# A helical minibinder at the loops of a ferredoxin

The target was a ferredoxin from Oleiharenicola lentus: MATLADRLPLNVAGRFYVDSSCIDCDQCRTEAPDFFERDADTGTSFLKRQPDTADDVALVQQAAMNCATGSIGDDGA

The starting design was a 91-residue minibinder: SEEEMFLRIFKKFLEKLPKKPNKRKVAEAFAKYMAKMHKFLSEETIKKAAELLKEYADKLSKEDLDLFLREVKKESPEIFNEIMREYEKLS

Backbone model:
């Protein structure tokens, strides 16, 4: 389960975030490329944009469910 | 395929675990992922997972390896037993 205290710094402000448990598995960036991007310096993902439509929120929520290490949180705002 | 994705992700996990600040959280979460994926994994994929674990055993500290295996056994004794059966065959 993602922890807000461990939120990675490049996440844009908002509800969703990637925390430091990310292992760079690429699933979130593949499933939701408009919202997740890779930080090459740390080898982790971050949210580059927050979803604002119901369809986009559902897509990011699905990416969170499919994350192998539970590294995508939704309590960021 | 889901099996190829699983093996790729498992390799990433083994590479990254030693560097994670919250190793138990990461290991527990990955063990739950393995338990979820188990129904999609053939015997051949389990053998390949054991081979990956053997490859990385020397790169992991004993503490990190024991932590991971403990979490896997907790989450799924079934996948734990399958992987270890294959792992113990490797020399």
């Amino acid at each position: 389960m993602a922890t807000l205290a461990d939120r990675l710094p490049l996440n844009v402000a908002g509800r969703f975030y990637v925390d430091s448990s990310c292992i760079d598995c690429d699933q979130c960036r593949t499933e939701a490329p408009d919202f997740f991007e890779r930080d090459a310096d740390t080898g982790t993902s971050f949210l580059k944009r927050q979803p604002d439509t119901a369809d986009d929120v559902a897509l990011v929520q699905q990416a969170a469910m499919n994350c192998a290490t539970g590294s995508i949180g939704d309590d960021g705002a | 395929s889901e099996e190829e994705m699983f093996l790729r992700i498992f390799k990433k996990f083994l590479e990254k675990l030693p560097k994670k600040p919250n190793k138990r959280k990461v290991a527990e979460a990955f063990a739950k992922y393995m338990a979820k994926m188990h129904k999609f994994l053939s015997e051949e994929t389990i053998k390949k997972a054991a081979e990956l674990l053997k490859e990385y055993a020397d790169k992991l500290s004993k503490e990190d390896l024991d932590l991971f295996l403990r979490e896997v056994k907790k989450e799924s004794p079934e996948i734990f037993n399958e992987i270890m059966r294959e792992y113990e065959k490797l020399s």

The site consisted mostly of target loops: the N-terminus, the acidic, cysteine-bearing stretch from D19 to D26, and C67 to T69, bordered by helical Q27 and M65. The binder laid helix 1 along the target's I23 to Q27, and helix 2 across its N-terminus, S21 and M65 to T69. All structures here were modelled, and every gain, loss or lack of change in binding was a computed estimate, not a measurement.

## Helix 1 and the following loop

The first mutant, K16R/K20Q, was expected to be a much weaker binder than the starting design. The binder's K16 had rested against the target's I23, while K20 had hydrogen-bonded to the backbone of the target's S20 and C22. The mutant could not be docked reliably, leaving no new contacts to inspect and no way to separate the substitutions.

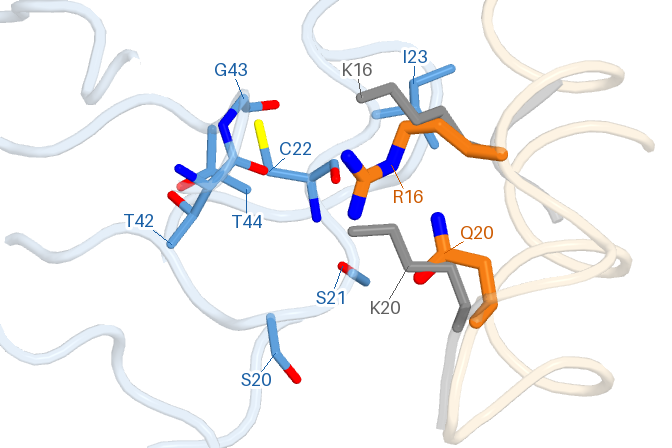
K16R/K20Q laid onto the earlier pose near the target's S20 to I23 and T42 to T44, with old side chains gray, new ones orange and target residues blue. Only one of the repeated predictions is pictured each time, with dashes for its possible hydrogen bonds; the text follows the consensus of the predictions, so the two can differ.

With F13H/K16R, predicted binding was much weaker. Histidine, like phenylalanine, only grazed the target's I23. The new arginine formed salt bridges with the target's D24 and D26, but also approached its like-charged R29 and R38. The binder shifted, making some new contacts while its R8 lost a salt bridge to the target's D26 and its I9 left the target's Q27. New ion pairs did not ensure a better interface.

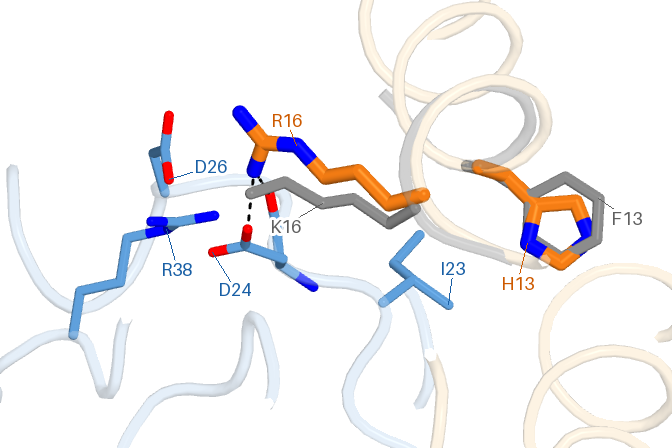
F13H/K16R near the target's I23, D24, D26 and R38, with the old binder laid onto the new pose.

R8L had a strongly negative predicted effect. The arginine had paired with the target's D26 and hydrogen-bonded to the backbone of its C25. Leucine can do neither, which probably explains why no dependable pose emerged.

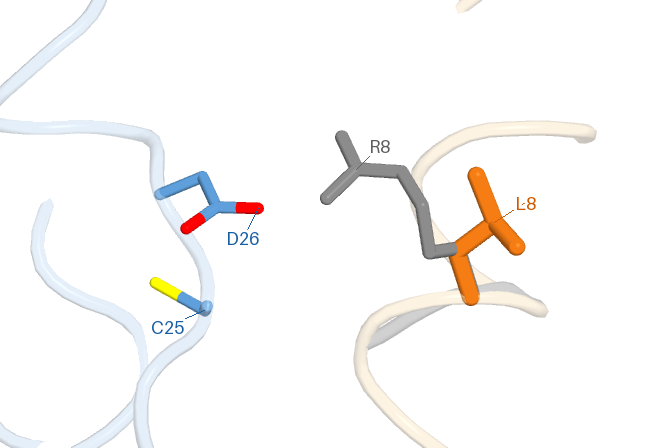
R8L laid onto the earlier pose, beside the target's C25 and D26.

## Helix 5, away from the site

I79L/M84I was expected to be a stronger binder and became the best design so far. Neither position kept steady contact with the target, before or after, so contacts did not explain the gain. Altered packing within the binder was one possibility, and neither substitution could be credited individually.

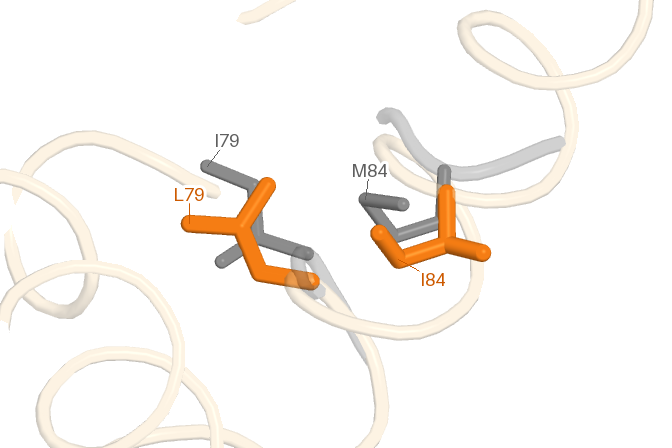
I79L/M84I, with no target residue close enough to be drawn.

## Around the target's S21, I23 and T69

Predicted binding was much weaker for V26K/K36R, both in helix 2. The binder's V26 had sat against the target's S21, whereas K36 only brushed the target's M65 in this background. No convincing pose was found. A long, charged lysine may have fitted poorly in place of a compact valine, but the pair left the cause open.

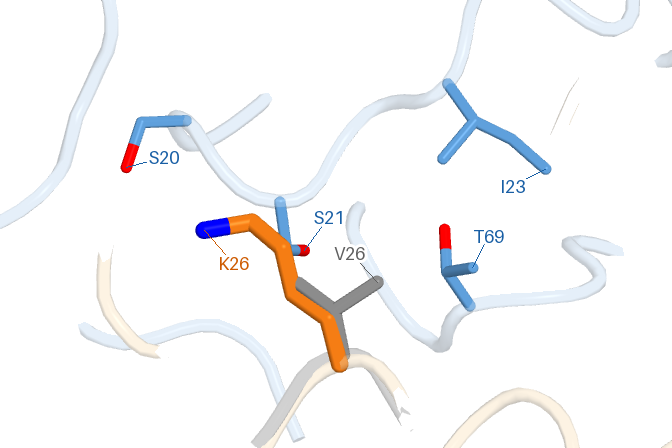
V26K laid onto the earlier pose, near the target's S20, S21, I23 and T69.

For A29G the predicted effect was positive, and it was carried forward with I79L/M84I. Alanine had packed against the target's T69; glycine only skimmed A68 and T69, and the binder's M5 lost its packing on the target's Q27. These thinner contacts offered no explanation. Removing the methyl group perhaps let helix 2 settle more comfortably, despite glycine's usual cost in a helix.

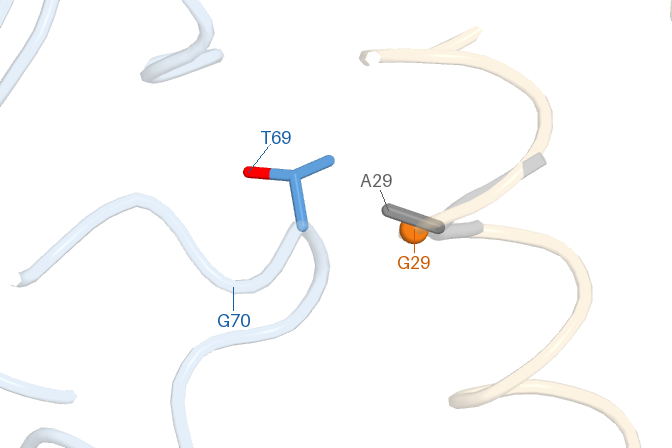
A29G beside the target's T69 and G70.

K16M left predicted binding essentially unchanged and was not kept. Methionine lay against the target's I23 as lysine had, suggesting that this contact relied on the aliphatic stem more than the charge.

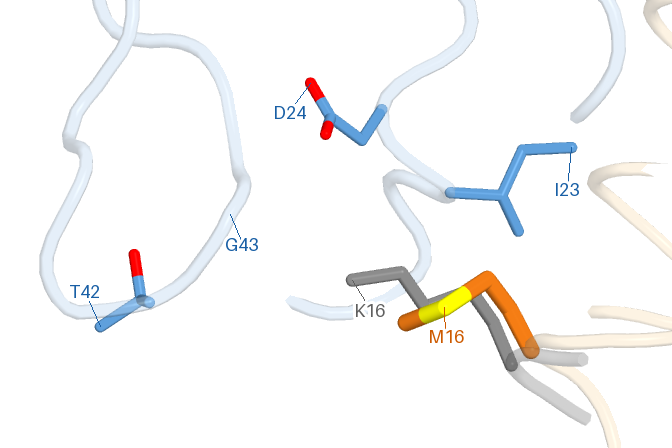
K16M near the target's I23, D24, T42 and G43.

The F30R mutant was expected to bind far more weakly. The phenylalanine in helix 2 had covered the target's A68 and T69, and with arginine the model gave no trustworthy pose. This small, largely nonpolar patch presumably offered little compensation for burying a charge.

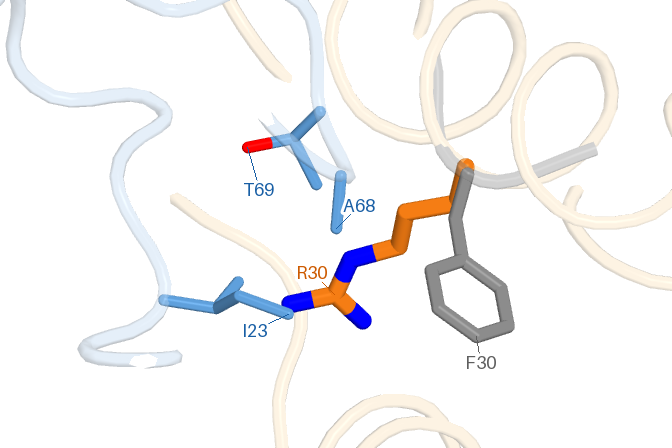
F30R laid onto the earlier pose, near the target's I23, A68 and T69.

F30M gave weaker predicted binding, by a smaller margin. Methionine preserved the hydrophobic character but made only glancing contact with the target's A68 and T69. A flexible chain apparently covered them less well than a broad ring.

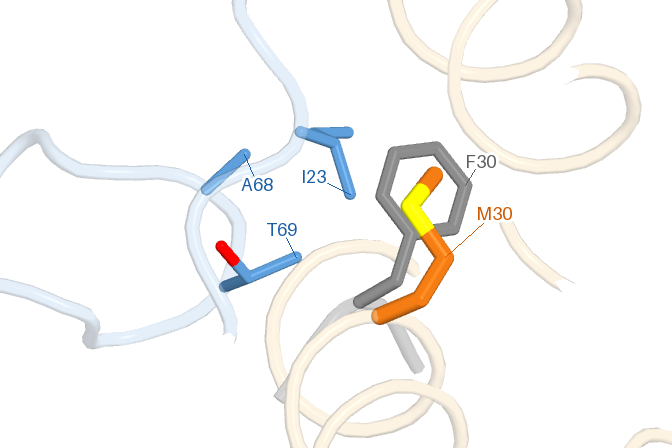
F30M near the target's I23, A68 and T69.

In the binder's loop, K20S had a large negative predicted effect. Serine hardly reached the target's S20, and lysine's hydrogen bonds to the backbone of the target's S20 and C22 disappeared. The binder's K16 found the backbone of the target's T42 and G43, but its F30 came off the target's A68. Lysine's long reach and terminal amine seemed important here.

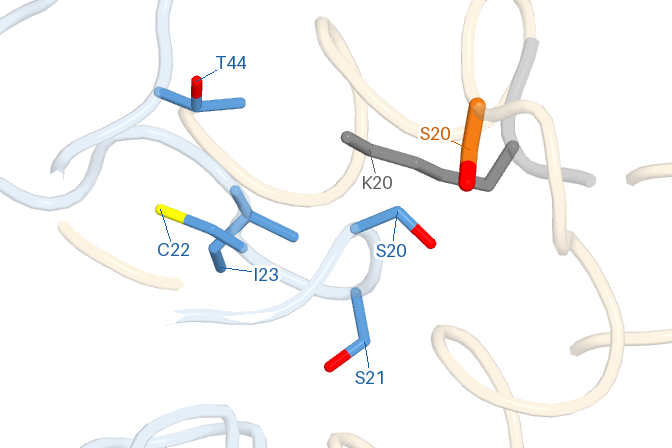
K20S near the target's S20 to I23 and T44.

K16R on its own had a roughly neutral predicted effect, so lysine stayed. Arginine kept the packing on the target's I23, added packing and a salt bridge at its D24, and hydrogen-bonded to the backbone of its I23 and G43. Proximity to the target's R38 may have offset those gains. The result pointed toward K20Q and F13H as the likelier liabilities in the earlier pairs, although the background had since changed.

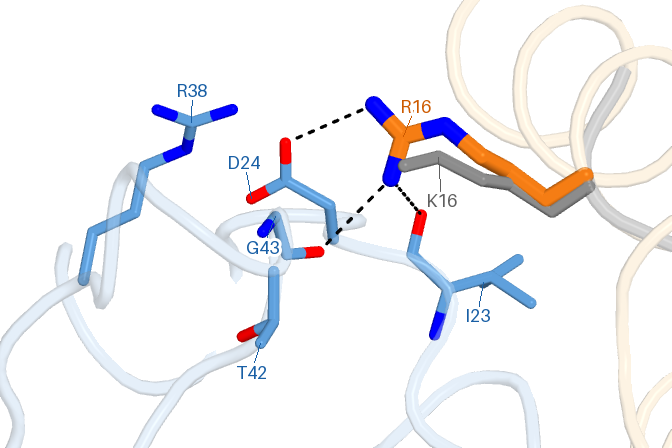
K16R near the target's I23, D24, R38, T42 and G43.

## The surface from the target's Q27 to A68

With M5F, in helix 1, the design was expected to be a much weaker binder. Methionine had been only lightly touching the target's Q27, and phenylalanine packed against it. However, the binder's I9 lost its own contact with that glutamine, while its F30 picked up the target's I23. The ring may have won its contact by displacing a more useful one.

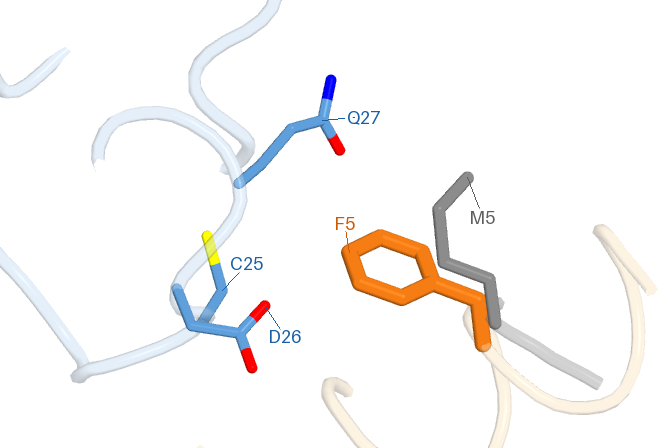
M5F beside the target's C25, D26 and Q27.

Y33W strengthened predicted binding and joined the best design so far. Both tyrosine and tryptophan packed from helix 2 onto the target's A68, so no new partner accounted for the gain. The larger indole plausibly covered the same surface more fully.

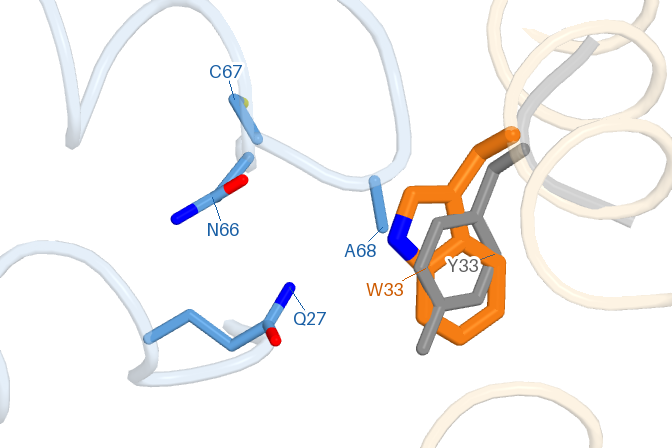
Y33W near the target's Q27, N66, C67 and A68.

The predicted effect of I9L was negative. Leucine packed on the target's C25 and Q27 as isoleucine had, and the binder's F30 gained contact with the target's I23, but the binder's R8 lost its hydrogen bond to the backbone of the target's C25. Moving the side-chain branch may have nudged helix 1 out of its preferred seat.

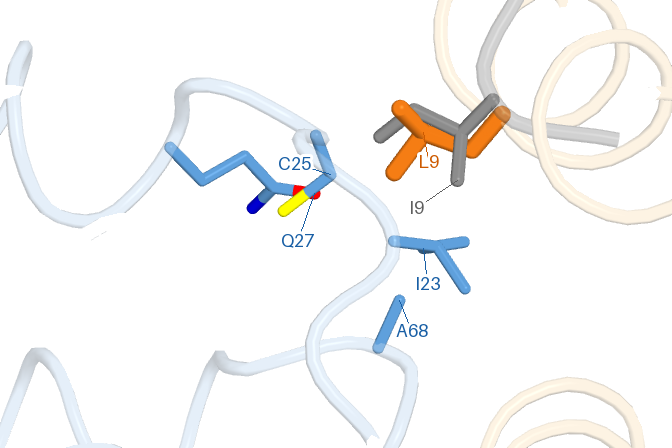
I9L near the target's I23, C25, Q27 and A68.

F30S/W33F was expected to be a far weaker binder. Phenylalanine at position 33 still lay on the target's A68, but serine at position 30 scarcely met A68 or T69. The lost packing at position 30 was a reasonable suspect, although both side chains had shrunk together.

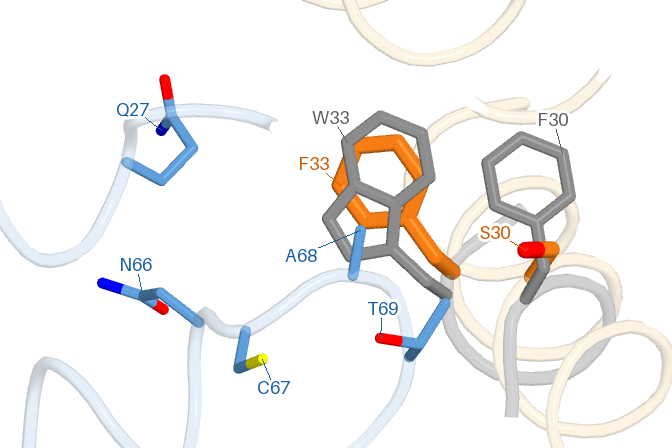
F30S/W33F near the target's Q27 and N66 to T69.

For I9A/F30I, predicted binding was much weaker. Isoleucine at position 30 retained packing on the target's A68 and T69. Alanine at position 9 gave up the packing on the target's C25 and Q27, leaving faint contacts with its I23, C25 and A68. As with I9L, the binder's R8 lost its backbone hydrogen bond, which implicated position 9 without clearing F30I.

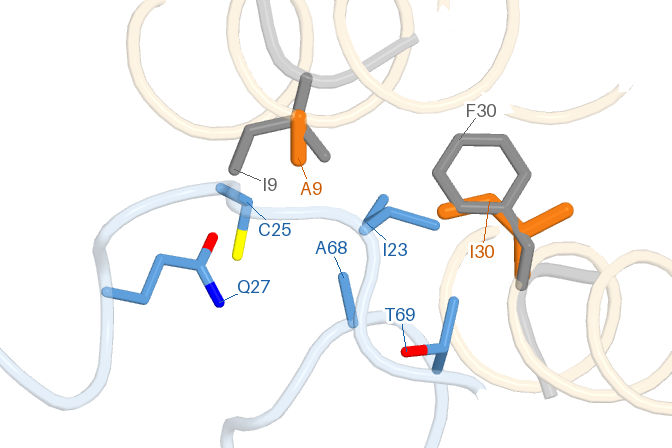
I9A/F30I near the target's I23, C25, Q27, A68 and T69.

F30M, now alongside the binder's W33, again had a negative predicted effect. Methionine packed on the target's T69 this time, but lacked phenylalanine's packing on A68. The larger neighbour apparently could not make up for the missing ring.

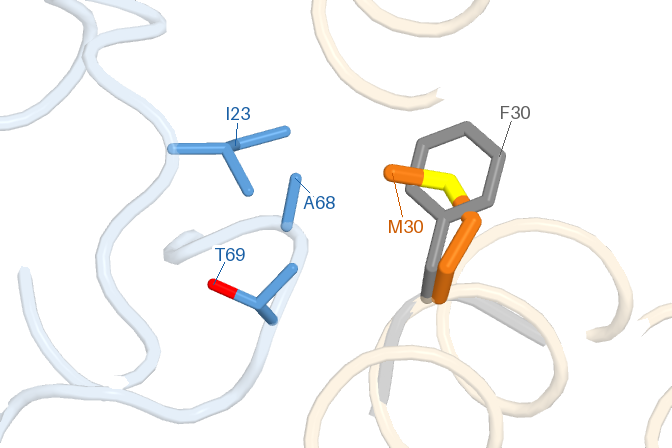
F30M near the target's I23, A68 and T69.

## The whole interface

The best design overall carried A29G/Y33W/I79L/M84I. It had a confidently modelled interface and was expected to be a much stronger binder than the starting design.

Its sequence was: SEEEMFLRIFKKFLEKLPKKPNKRKVAEGFAKWMAKMHKFLSEETIKKAAELLKEYADKLSKEDLDLFLREVKKESPELFNEIIREYEKLS

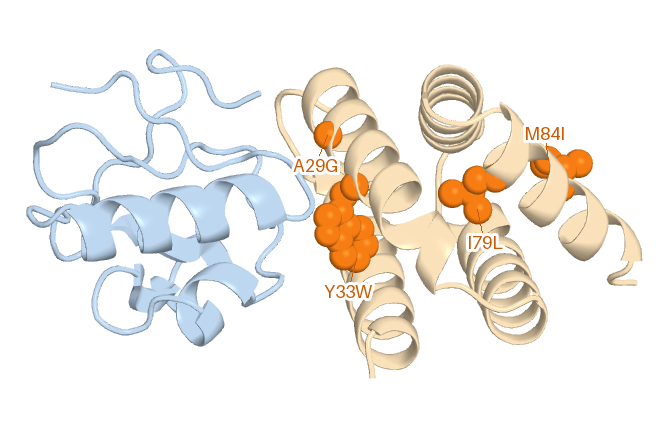
The final complex, with the target pale blue, the binder pale orange and side chains that differ from the start shown as orange spheres.

The predictions favored long, basic side chains along the target's acidic loop: binder R8 reaching the target's D26 and C25 backbone, and binder K20 reaching the backbone of its S20 and C22. The binder's K12 paired with the target's D24, and its K25 with the target's D6 and D19, though neither lysine was varied.

For packing, they favored isoleucine at binder position 9 against the target's C25 and Q27, phenylalanine at 30 over its A68 and T69, tryptophan at 33 over its A68, and glycine at 29. Binder position 16 accepted lysine, methionine or arginine, all long enough to lie on the target's I23. The helix 5 pair helped without steady target contact.

The computed results argued against removing the basic side chain at binder position 8 or 20, replacing the ring at 30, reshaping 9, or putting phenylalanine at 5. Extra contacts were no guarantee of stronger predicted binding, especially when they came with a nearby like charge or the loss of an existing contact.